Mutating a minibinder against magnesium-dependent phosphatase-1

The target was magnesium-dependent phosphatase-1 from Thermofilum, possibly a single domain of it.

Target sequence: MPLKLIILDLDGTLWSHKDISSTRPPFIRIDDETLVDSANNFVRLDPCARRLLESAKKKGVLLAIASWNNPDIALQALRVLGLDGFFDFPVVEPHPGKDRMVEKILARLGVAEEDAVFVDDTEYMVDLVRARFPRMSVYRVGGDIRDLCELIDRLGLSDA

Starting binder sequence: MSREEVYGFINREWDEALEELRDKREFVRYKRFVQRFMERNSRGEFDKEEFEEEFREFLRELKR

Modelled complex:
Amino acid sequence: MPLKLIILDLDGTLWSHKDISSTRPPFIRIDDETLVDSANNFVRLDPCARRLLESAKKKGVLLAIASWNNPDIALQALRVLGLDGFFDFPVVEPHPGKDRMVEKILARLGVAEEDAVFVDDTEYMVDLVRARFPRMSVYRVGGDIRDLCELIDRLGLSDA
Amino acid sequence: MSREEVYGFINREWDEALEELRDKREFVRYKRFVQRFMERNSRGEFDKEEFEEEFREFLRELKR
């Protein structure tokens, strides 16, 4: 299977927090997987988030973000966690149009939709992307997969 | 209402409101407002006229 690209949502997907734009930076990294903001809000990575990103890079799979968020807040969180360098094209925009974000990602990275995977926890976002890109593999966290650990298995990335 | 019609409406209204959402709290309120209606639409509970009326009222309250 020639997987070339994984497109990841942030909230509820890469990390457990459901809306990082509602937090109050600056963030402090209190361990490898956890941030806290200035108001005692915690942002915790999925247990397999780092492993997924590392395995994808090792196998030459491109990584992108499609996130409806305040880019300043979300990108700061990624930097503080040390994850920003994994992404070939992070798209964080303050609008709900993930189909437009995915379109931009596919065009920028030169990847056909059938060679990409989209991962998101939100049912209406999954439906939106499936409708626009019917040949794309789409996984809903909390539906198709439990978490990113299961995604690693489904995508054949476990042998890292 | 179809998913494309709901999305198209939200995008048009969002683009017009973006210049007026100058602080973080207004963005979060707007985002949660829109999320509620997108969830209602996915469950077949969306009423376009109700959404349009509520959204315009929300925008008026932001402007005061």
């Amino acid at each position: 299977m020639p997987l070339k690209l994984i497109i990841l949502d942030l909230d509820g997907t890469l990390w457990s927090h459901k809306d990082i734009s509602s937090t109050r930076p600056p963030f402090i990294r209190i361990d490898d997987e956890t941030l806290v903001d200035s108001a005692n809000n915690f942002v915790r990575l999925d247990p397999c988030a780092r492993r997924l990103l590392e395995s994808a890079k090792k196998k030459g799979v491109l990584l992108a973000i499609a996130s409806w968020n305040n880019p300043d807040i979300a990108l700061q969180a990624l930097r503080v966690l040390g994850l920003d360098g994994f992404f070939d094209f992070p798209v964080v925009e303050p609008h709900p149009g993930k189909d437009r974000m995915v379109e931009k990602i596919l065009a920028r990275l030169g990847v056909a939709e059938e060679d990409a995977v989209f991962v998101d926890d939100t049912e209406y976002m999954v439906d939106l992307v499936r409708a626009r890109f019917p040949r794309m593999s789409v996984y809903r966290v909390g539906g198709d997969i439990r978490d990113l650990c299961e995604l690693i298995d489904r995508l054949g990335l476990s042998d890292a | 209402m179809s998913r494309e019609e709901v999305y198209g409406f939200i995008n048009r209204e969002w683009d017009e409101a973006l210049e007026e959402l100058r602080d973080k709290r207004e963005f979060v309120r707007y985002k949660r407002f829109v999320q509620r209606f997108m969830e209602r639409n996915s469950r077949g509970e969306f009423d376009k006229e109700e959404f349009e009326e509520e959204f315009r009222e929300f925008l008026r309250e932001l402007k005061r």

Every structure and outcome here reflects how a prediction model saw the interface, and none was measured in a laboratory.

The first step, p.Lys31Arg + p.Ser42Lys, came out behind the starting design in the prediction. Lys31, in the binder's second helix, had formed a salt bridge with target Asp19, hydrogen-bonded to the backbone of target Trp68 and lain against both residues. Binder Ser42 had no consistent partner. Arginine keeps the charge but has a broader tip, which may have fitted poorly. The variant could not be placed reliably on the target, however, and neither mutation could be singled out. The starting design remained the current lead.

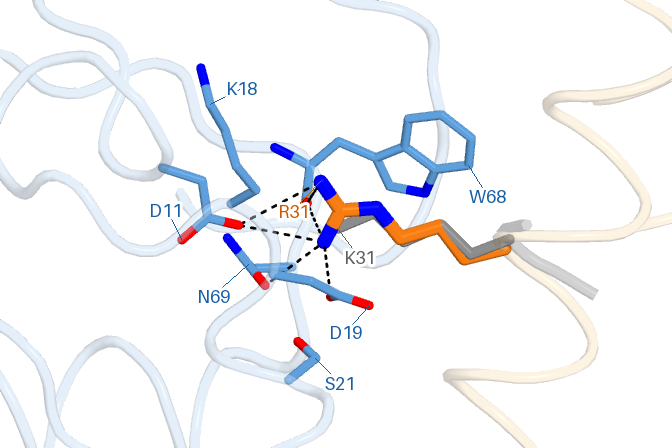
The p.Lys31Arg site near target Asp19, Trp68 and Asn69, with the old side chain in gray, the new one in orange and target residues in blue. These views use one predicted model apiece and draw its polar contacts as dashes; a bond that most other predictions lack is treated as absent in the text.

The second step, p.Lys24Tyr + p.Arg32Leu, was predicted to destabilize the complex. Binder Lys24, also in the second helix, had rested on target Ser22 and Ile73 and hydrogen-bonded to the backbone of Thr23, while binder Arg32 only grazed Ser22. Tyrosine removed a positive charge from beside target Arg24, but put a rigid ring in place of a flexible chain. No dependable binding geometry emerged to show which mutation mattered.

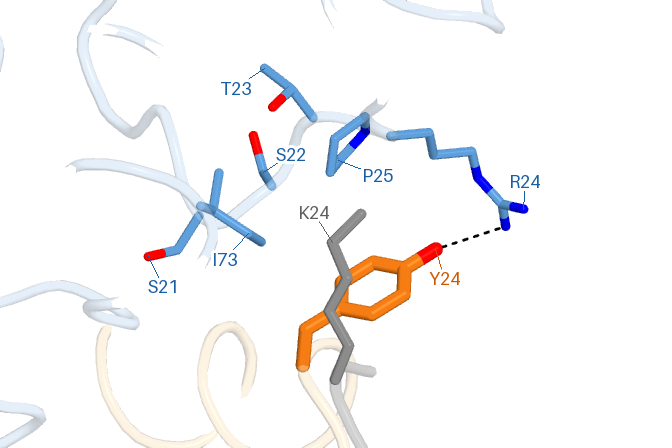
The p.Lys24Tyr site with target Ser22, Thr23, Arg24 and Ile73.

With p.Arg32Leu + p.Met38Phe, the binder came out behind in the prediction. Met38, further along the second helix, had lain against target Pro96 and Tyr124. Phenylalanine is also hydrophobic but cannot bend to follow a surface as methionine can. That explanation remained tentative, since the placement was uncertain and binder Arg32 had changed too.

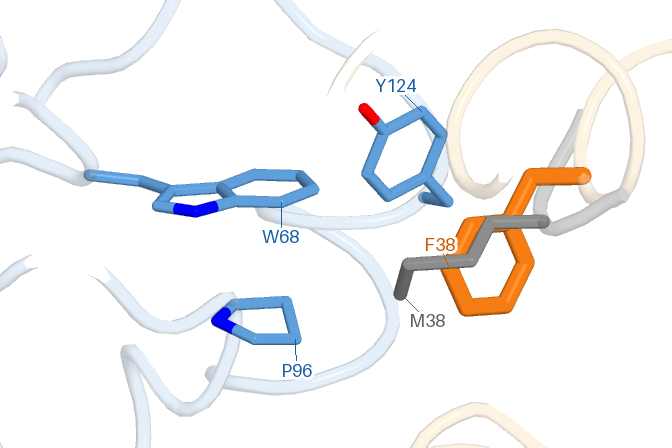
The p.Met38Phe variant overlaid on the earlier design's pose, with target Trp68, Pro96 and Tyr124.

The next step, p.Lys24Tyr + p.Lys31Ile, was predicted to make the complex less stable. It removed both binder lysines that had hydrogen-bonded to the target's backbone, and isoleucine could not supply the salt bridge to target Asp19. Losing these polar anchors was a plausible cause, though the model settled on no trustworthy arrangement.

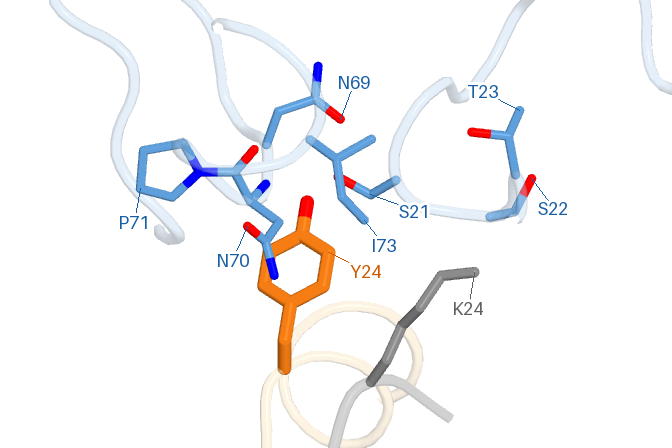
The p.Lys24Tyr variant overlaid on the earlier design's pose, with target Ser22, Thr23, Asn70 and Ile73.

The mutation p.Tyr7Gln came out about level with the current lead in the prediction. Tyr7, in the binder's first helix, had leaned on target Leu128. Glutamine kept that contact and both touched and hydrogen-bonded to target Tyr124. Binder Trp14 also reached target Trp68 and Pro96, and binder Met38 reached target Met125. These additions may only have compensated for the missing ring, and tyrosine was retained.

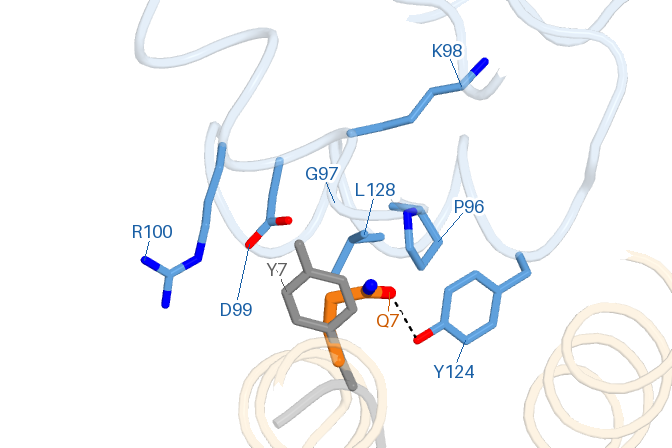
The p.Tyr7Gln site with target Pro96, Tyr124 and Leu128.

For p.Glu4Ile + p.Gly8Asn, the prediction was a large stabilization of the complex. Neither position in the binder's first helix had held a lasting contact. Ile4 now sat against Asp127 and Ala131 on a target helix, while Asn8 just brushed Leu128. Binder Tyr7 gained packing and a hydrogen bond with Asp127, and binder Trp14 met target Trp68, although binder Phe27 left target Asn70. Replacing an acid near Asp127 with a hydrophobic side chain probably helped, and replacing glycine may have steadied the helix, but this step could not separate the two. The double mutant became the current lead.

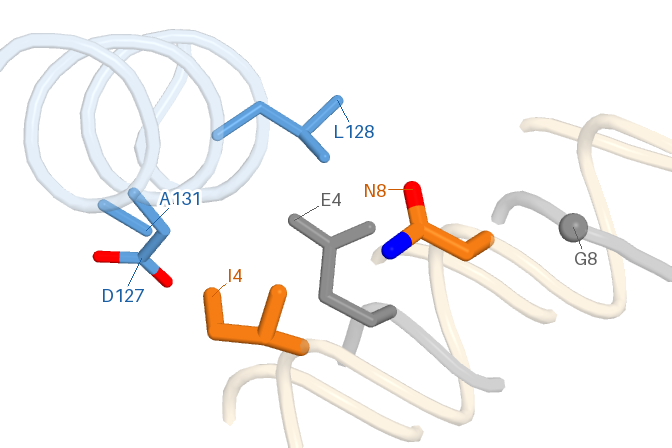
The p.Glu4Ile + p.Gly8Asn sites with target Asp127, Leu128 and Ala131.

The step to p.Tyr7Leu left the binder far behind in the prediction. Tyr7 had by now spanned target Tyr124, Asp127 and Leu128. Leucine kept Tyr124 and Leu128 and added Pro96, but lost Asp127, to which it could offer no hydrogen bond. Binder Ile4 slipped from target Ala131 to Leu128, and binder Trp14 lost both target Trp68 and its hydrogen bond to the backbone of Pro94. A new salt bridge from binder Arg3 to target Glu123 did not make up the difference. Tyrosine appeared to help position the whole first helix.

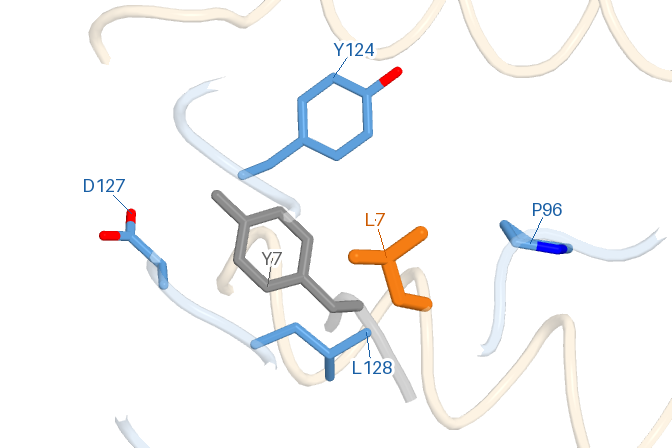
The p.Tyr7Leu site with target Pro96, Tyr124, Asp127 and Leu128.

The pair p.Asn8Trp + p.Met38Val was predicted to destabilize the complex greatly. Tryptophan added considerable bulk where binder Asn8 had only skimmed target Leu128. Valine, shorter than methionine and less suited to a helix, may have fallen short of target Pro96 and Tyr124. Without a reliable model of the bound variant, both explanations stayed open.

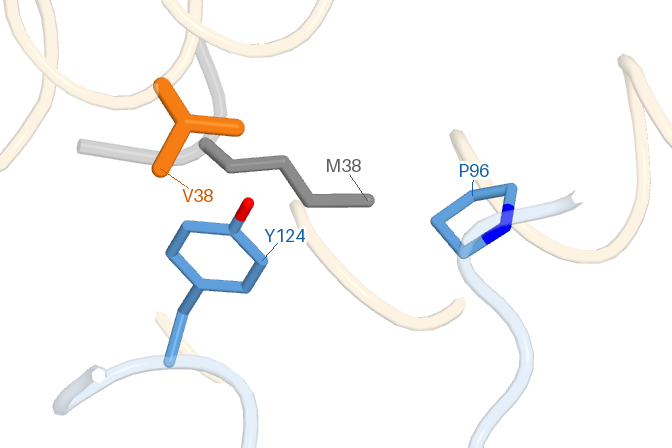
The p.Met38Val site with target Pro96 and Tyr124.

With p.Leu18Trp + p.Ser42Lys, the design fell far behind in the prediction. Tryptophan in the binder's first helix touched target Pro94 as leucine had, finding no additional partner. Binder Ser42 had been in slight contact with target Glu123 and Asp127, yet lysine engaged neither acid consistently. Binder Ile4 and Tyr7 both lost Asp127, including the tyrosine's hydrogen bond, and picked up target Leu128 and Pro96 respectively. That shift may have caused the drop, but either mutation could have produced it.

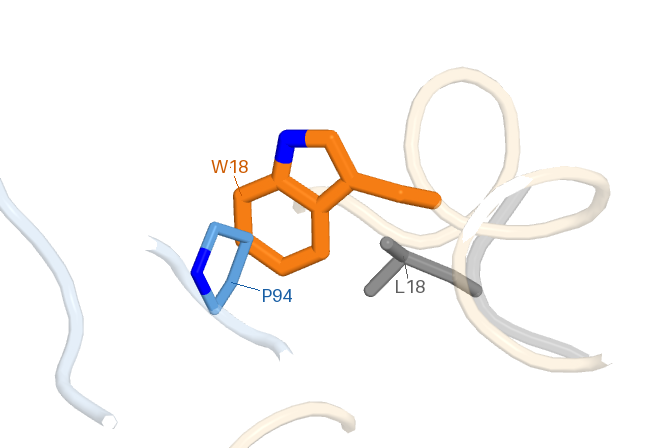
The p.Leu18Trp site with target Pro94.

The single mutation p.Ile4Ser was predicted to leave the complex much less stable. Binder Ile4 had covered target Asp127 and Ala131, whereas the small, polar serine scarcely reached Ala131. A new hydrogen bond from binder Asn11 to the backbone of target Gly97 did not compensate. Because Asn8 was still present, this step showed that isoleucine mattered in its own right, probably through its hydrophobic bulk.

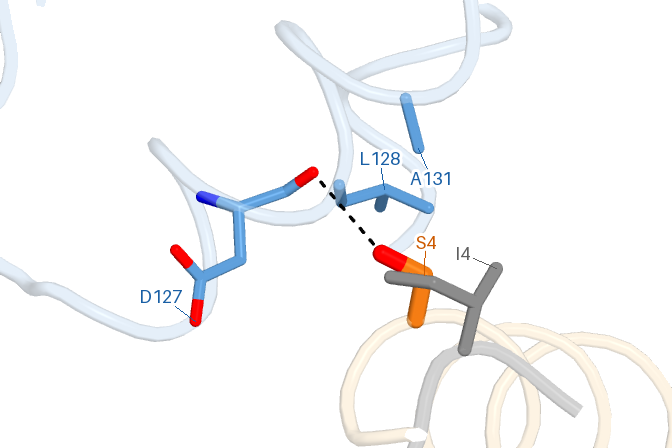
The p.Ile4Ser site with target Asp127, Leu128 and Ala131.

Next, p.Tyr7Val came out far behind in the prediction. Valine touched target Pro96 and Leu128 but reached neither Tyr124 nor Asp127. As with leucine, binder Trp14 lost target Trp68 and the hydrogen bond to Pro94. Binder Lys31 gained a salt bridge with target Asp11, to no net benefit. The repeated pattern suggested that an aliphatic side chain at position 7 let the first helix settle less favorably.

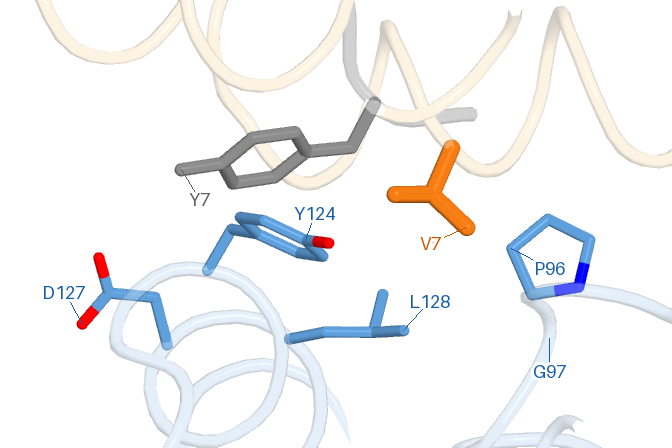
The p.Tyr7Val site with target Pro96, Tyr124, Asp127 and Leu128.

The following step, p.Asn11Ile, came out far ahead in the prediction. Asn11, one turn beyond Tyr7 on the binder's first helix, had made only glancing contact with target Pro96 and Gly97. Isoleucine nestled against both and extended to Leu128, although binder Met38 lost Pro96. A proline ring, a glycine and a leucine present a largely nonpolar surface, which probably suited isoleucine better than an amide. This variant became the current lead.

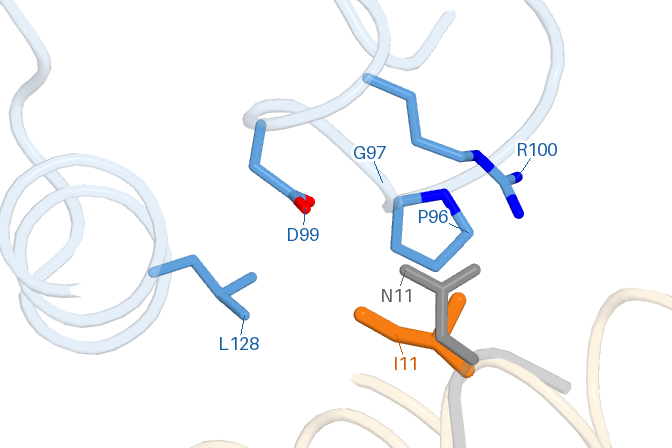
The p.Asn11Ile site with target Pro96, Gly97 and Leu128.

The charge reversal p.Lys24Glu left the predicted stability essentially unchanged. Glutamate kept the contact with target Ile73 and exchanged the hydrogen bond to the Thr23 backbone for one to Asn70. Binder Val28 also met target Ser21, and binder Lys31 hydrogen-bonded to target Asn69. No salt bridge with target Arg24 appeared. The site seemed to accept a flexible polar side chain of either charge, and lysine stayed.

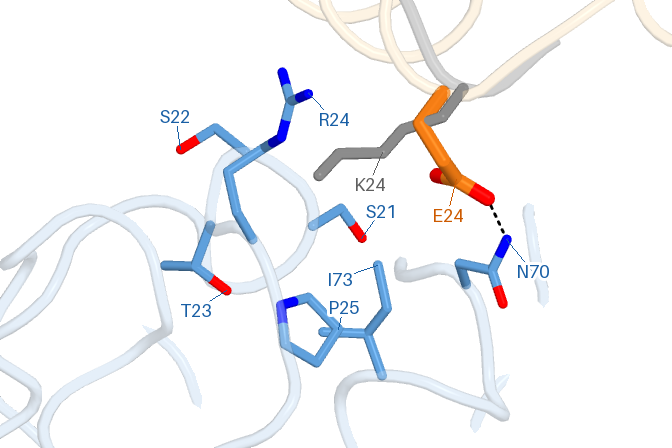
The p.Lys24Glu site with target Thr23, Arg24, Asn70 and Ile73.

The combination p.Tyr7Phe + p.Leu18Tyr was predicted to destabilize the complex severely. Phenylalanine stayed against target Tyr124 and Leu128 but, lacking the hydroxyl, lost Asp127, as did binder Ile4. Binder Tyr18 touched only target Pro94, like the leucine before it, and binder Ser42 left target Glu123. The result fitted a role for the Tyr7 hydrogen bond, although the larger ring at position 18 could also have been responsible.

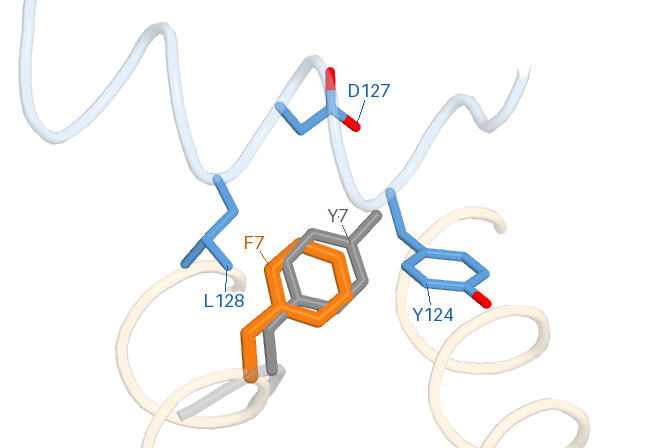
The p.Tyr7Phe site with target Tyr124, Asp127 and Leu128.

With p.Glu39Asp, the binder roughly tied the current lead in the prediction. Glu39, in the binder's second helix, had lightly touched target Tyr124, and the shorter aspartate rested against it more fully. The charge was the same and no other contact changed, so this position appeared peripheral. The mutation was not carried forward.

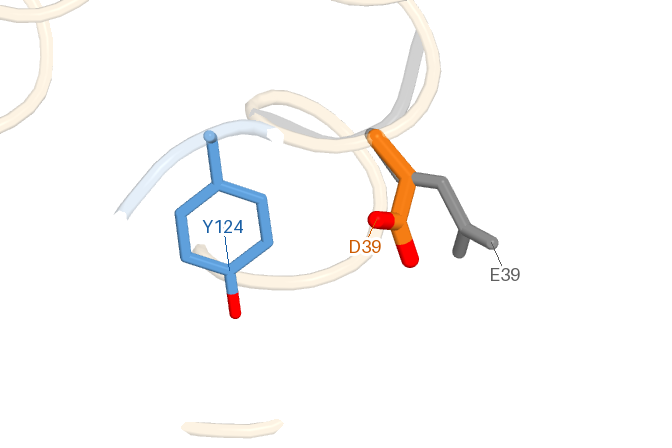
The p.Glu39Asp site with target Tyr124.

The step p.Phe27Leu + p.Ser42Gly put the design far behind in the prediction. Binder Phe27 had spanned target Ser21, Asn69 and Pro94, and binder Ser42 had rested on target Glu123. Leucine may have been too small to bridge those loop and helix residues, and glycine may have loosened the second helix. The variant's placement was too uncertain to tell.

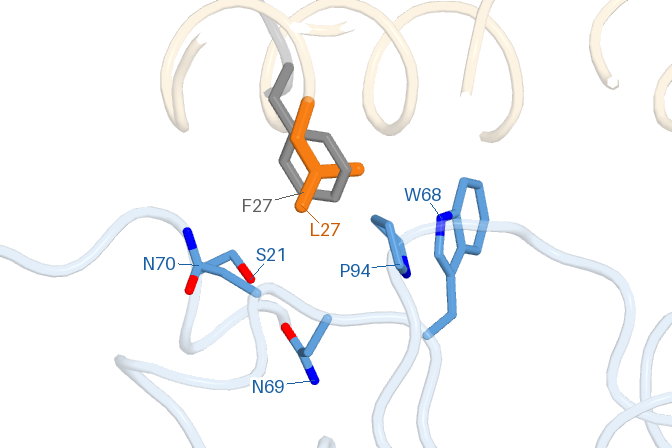
The p.Phe27Leu site with target Ser21, Asn69 and Pro94.

The best design overall carried p.Glu4Ile + p.Gly8Asn + p.Asn11Ile, all in the first helix. It came out far ahead of the starting design in the prediction, with a confidently modelled interface.

Final binder sequence: MSRIEVYNFIIREWDEALEELRDKREFVRYKRFVQRFMERNSRGEFDKEEFEEEFREFLRELKR

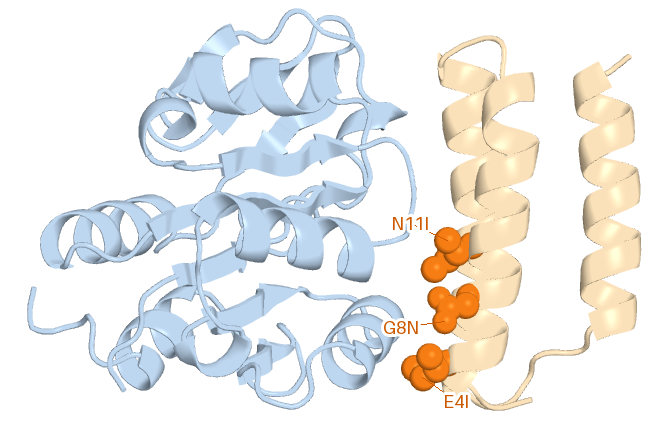
The whole final complex, with the target in pale blue, the binder in pale orange and side chains that differ from the start as orange spheres.

For this target, the predictions favored a first helix with hydrophobic side chains at binder positions 4 and 11: isoleucine against target Asp127 and Ala131, and isoleucine against target Pro96, Gly97 and Leu128. Between them they favored Tyr7, packed on target Tyr124 and Leu128 and hydrogen-bonded to Asp127. Glutamine matched it only in the starting background, before that bond had formed. Binder Trp14 covered target Trp68 and Pro94 through Pro96, while binder Arg3 and Asp15 formed salt bridges with target Asp127 and Arg100, though none of these three was mutated.

On the second helix, the predictions supported keeping an aromatic Phe27 by target Pro94, a positively charged Lys31 by target Asp19 and Trp68, and a flexible, hydrophobic Met38 by target Tyr124, although each was changed only alongside another mutation. Binder position 24 tolerated lysine or glutamate, and position 39 either acid. The clearest choices to avoid were serine at binder position 4, leucine or valine at 7, and asparagine at 11. Large aromatic residues at 8, 18 and 24 were also disfavored, on the weaker evidence of paired mutations.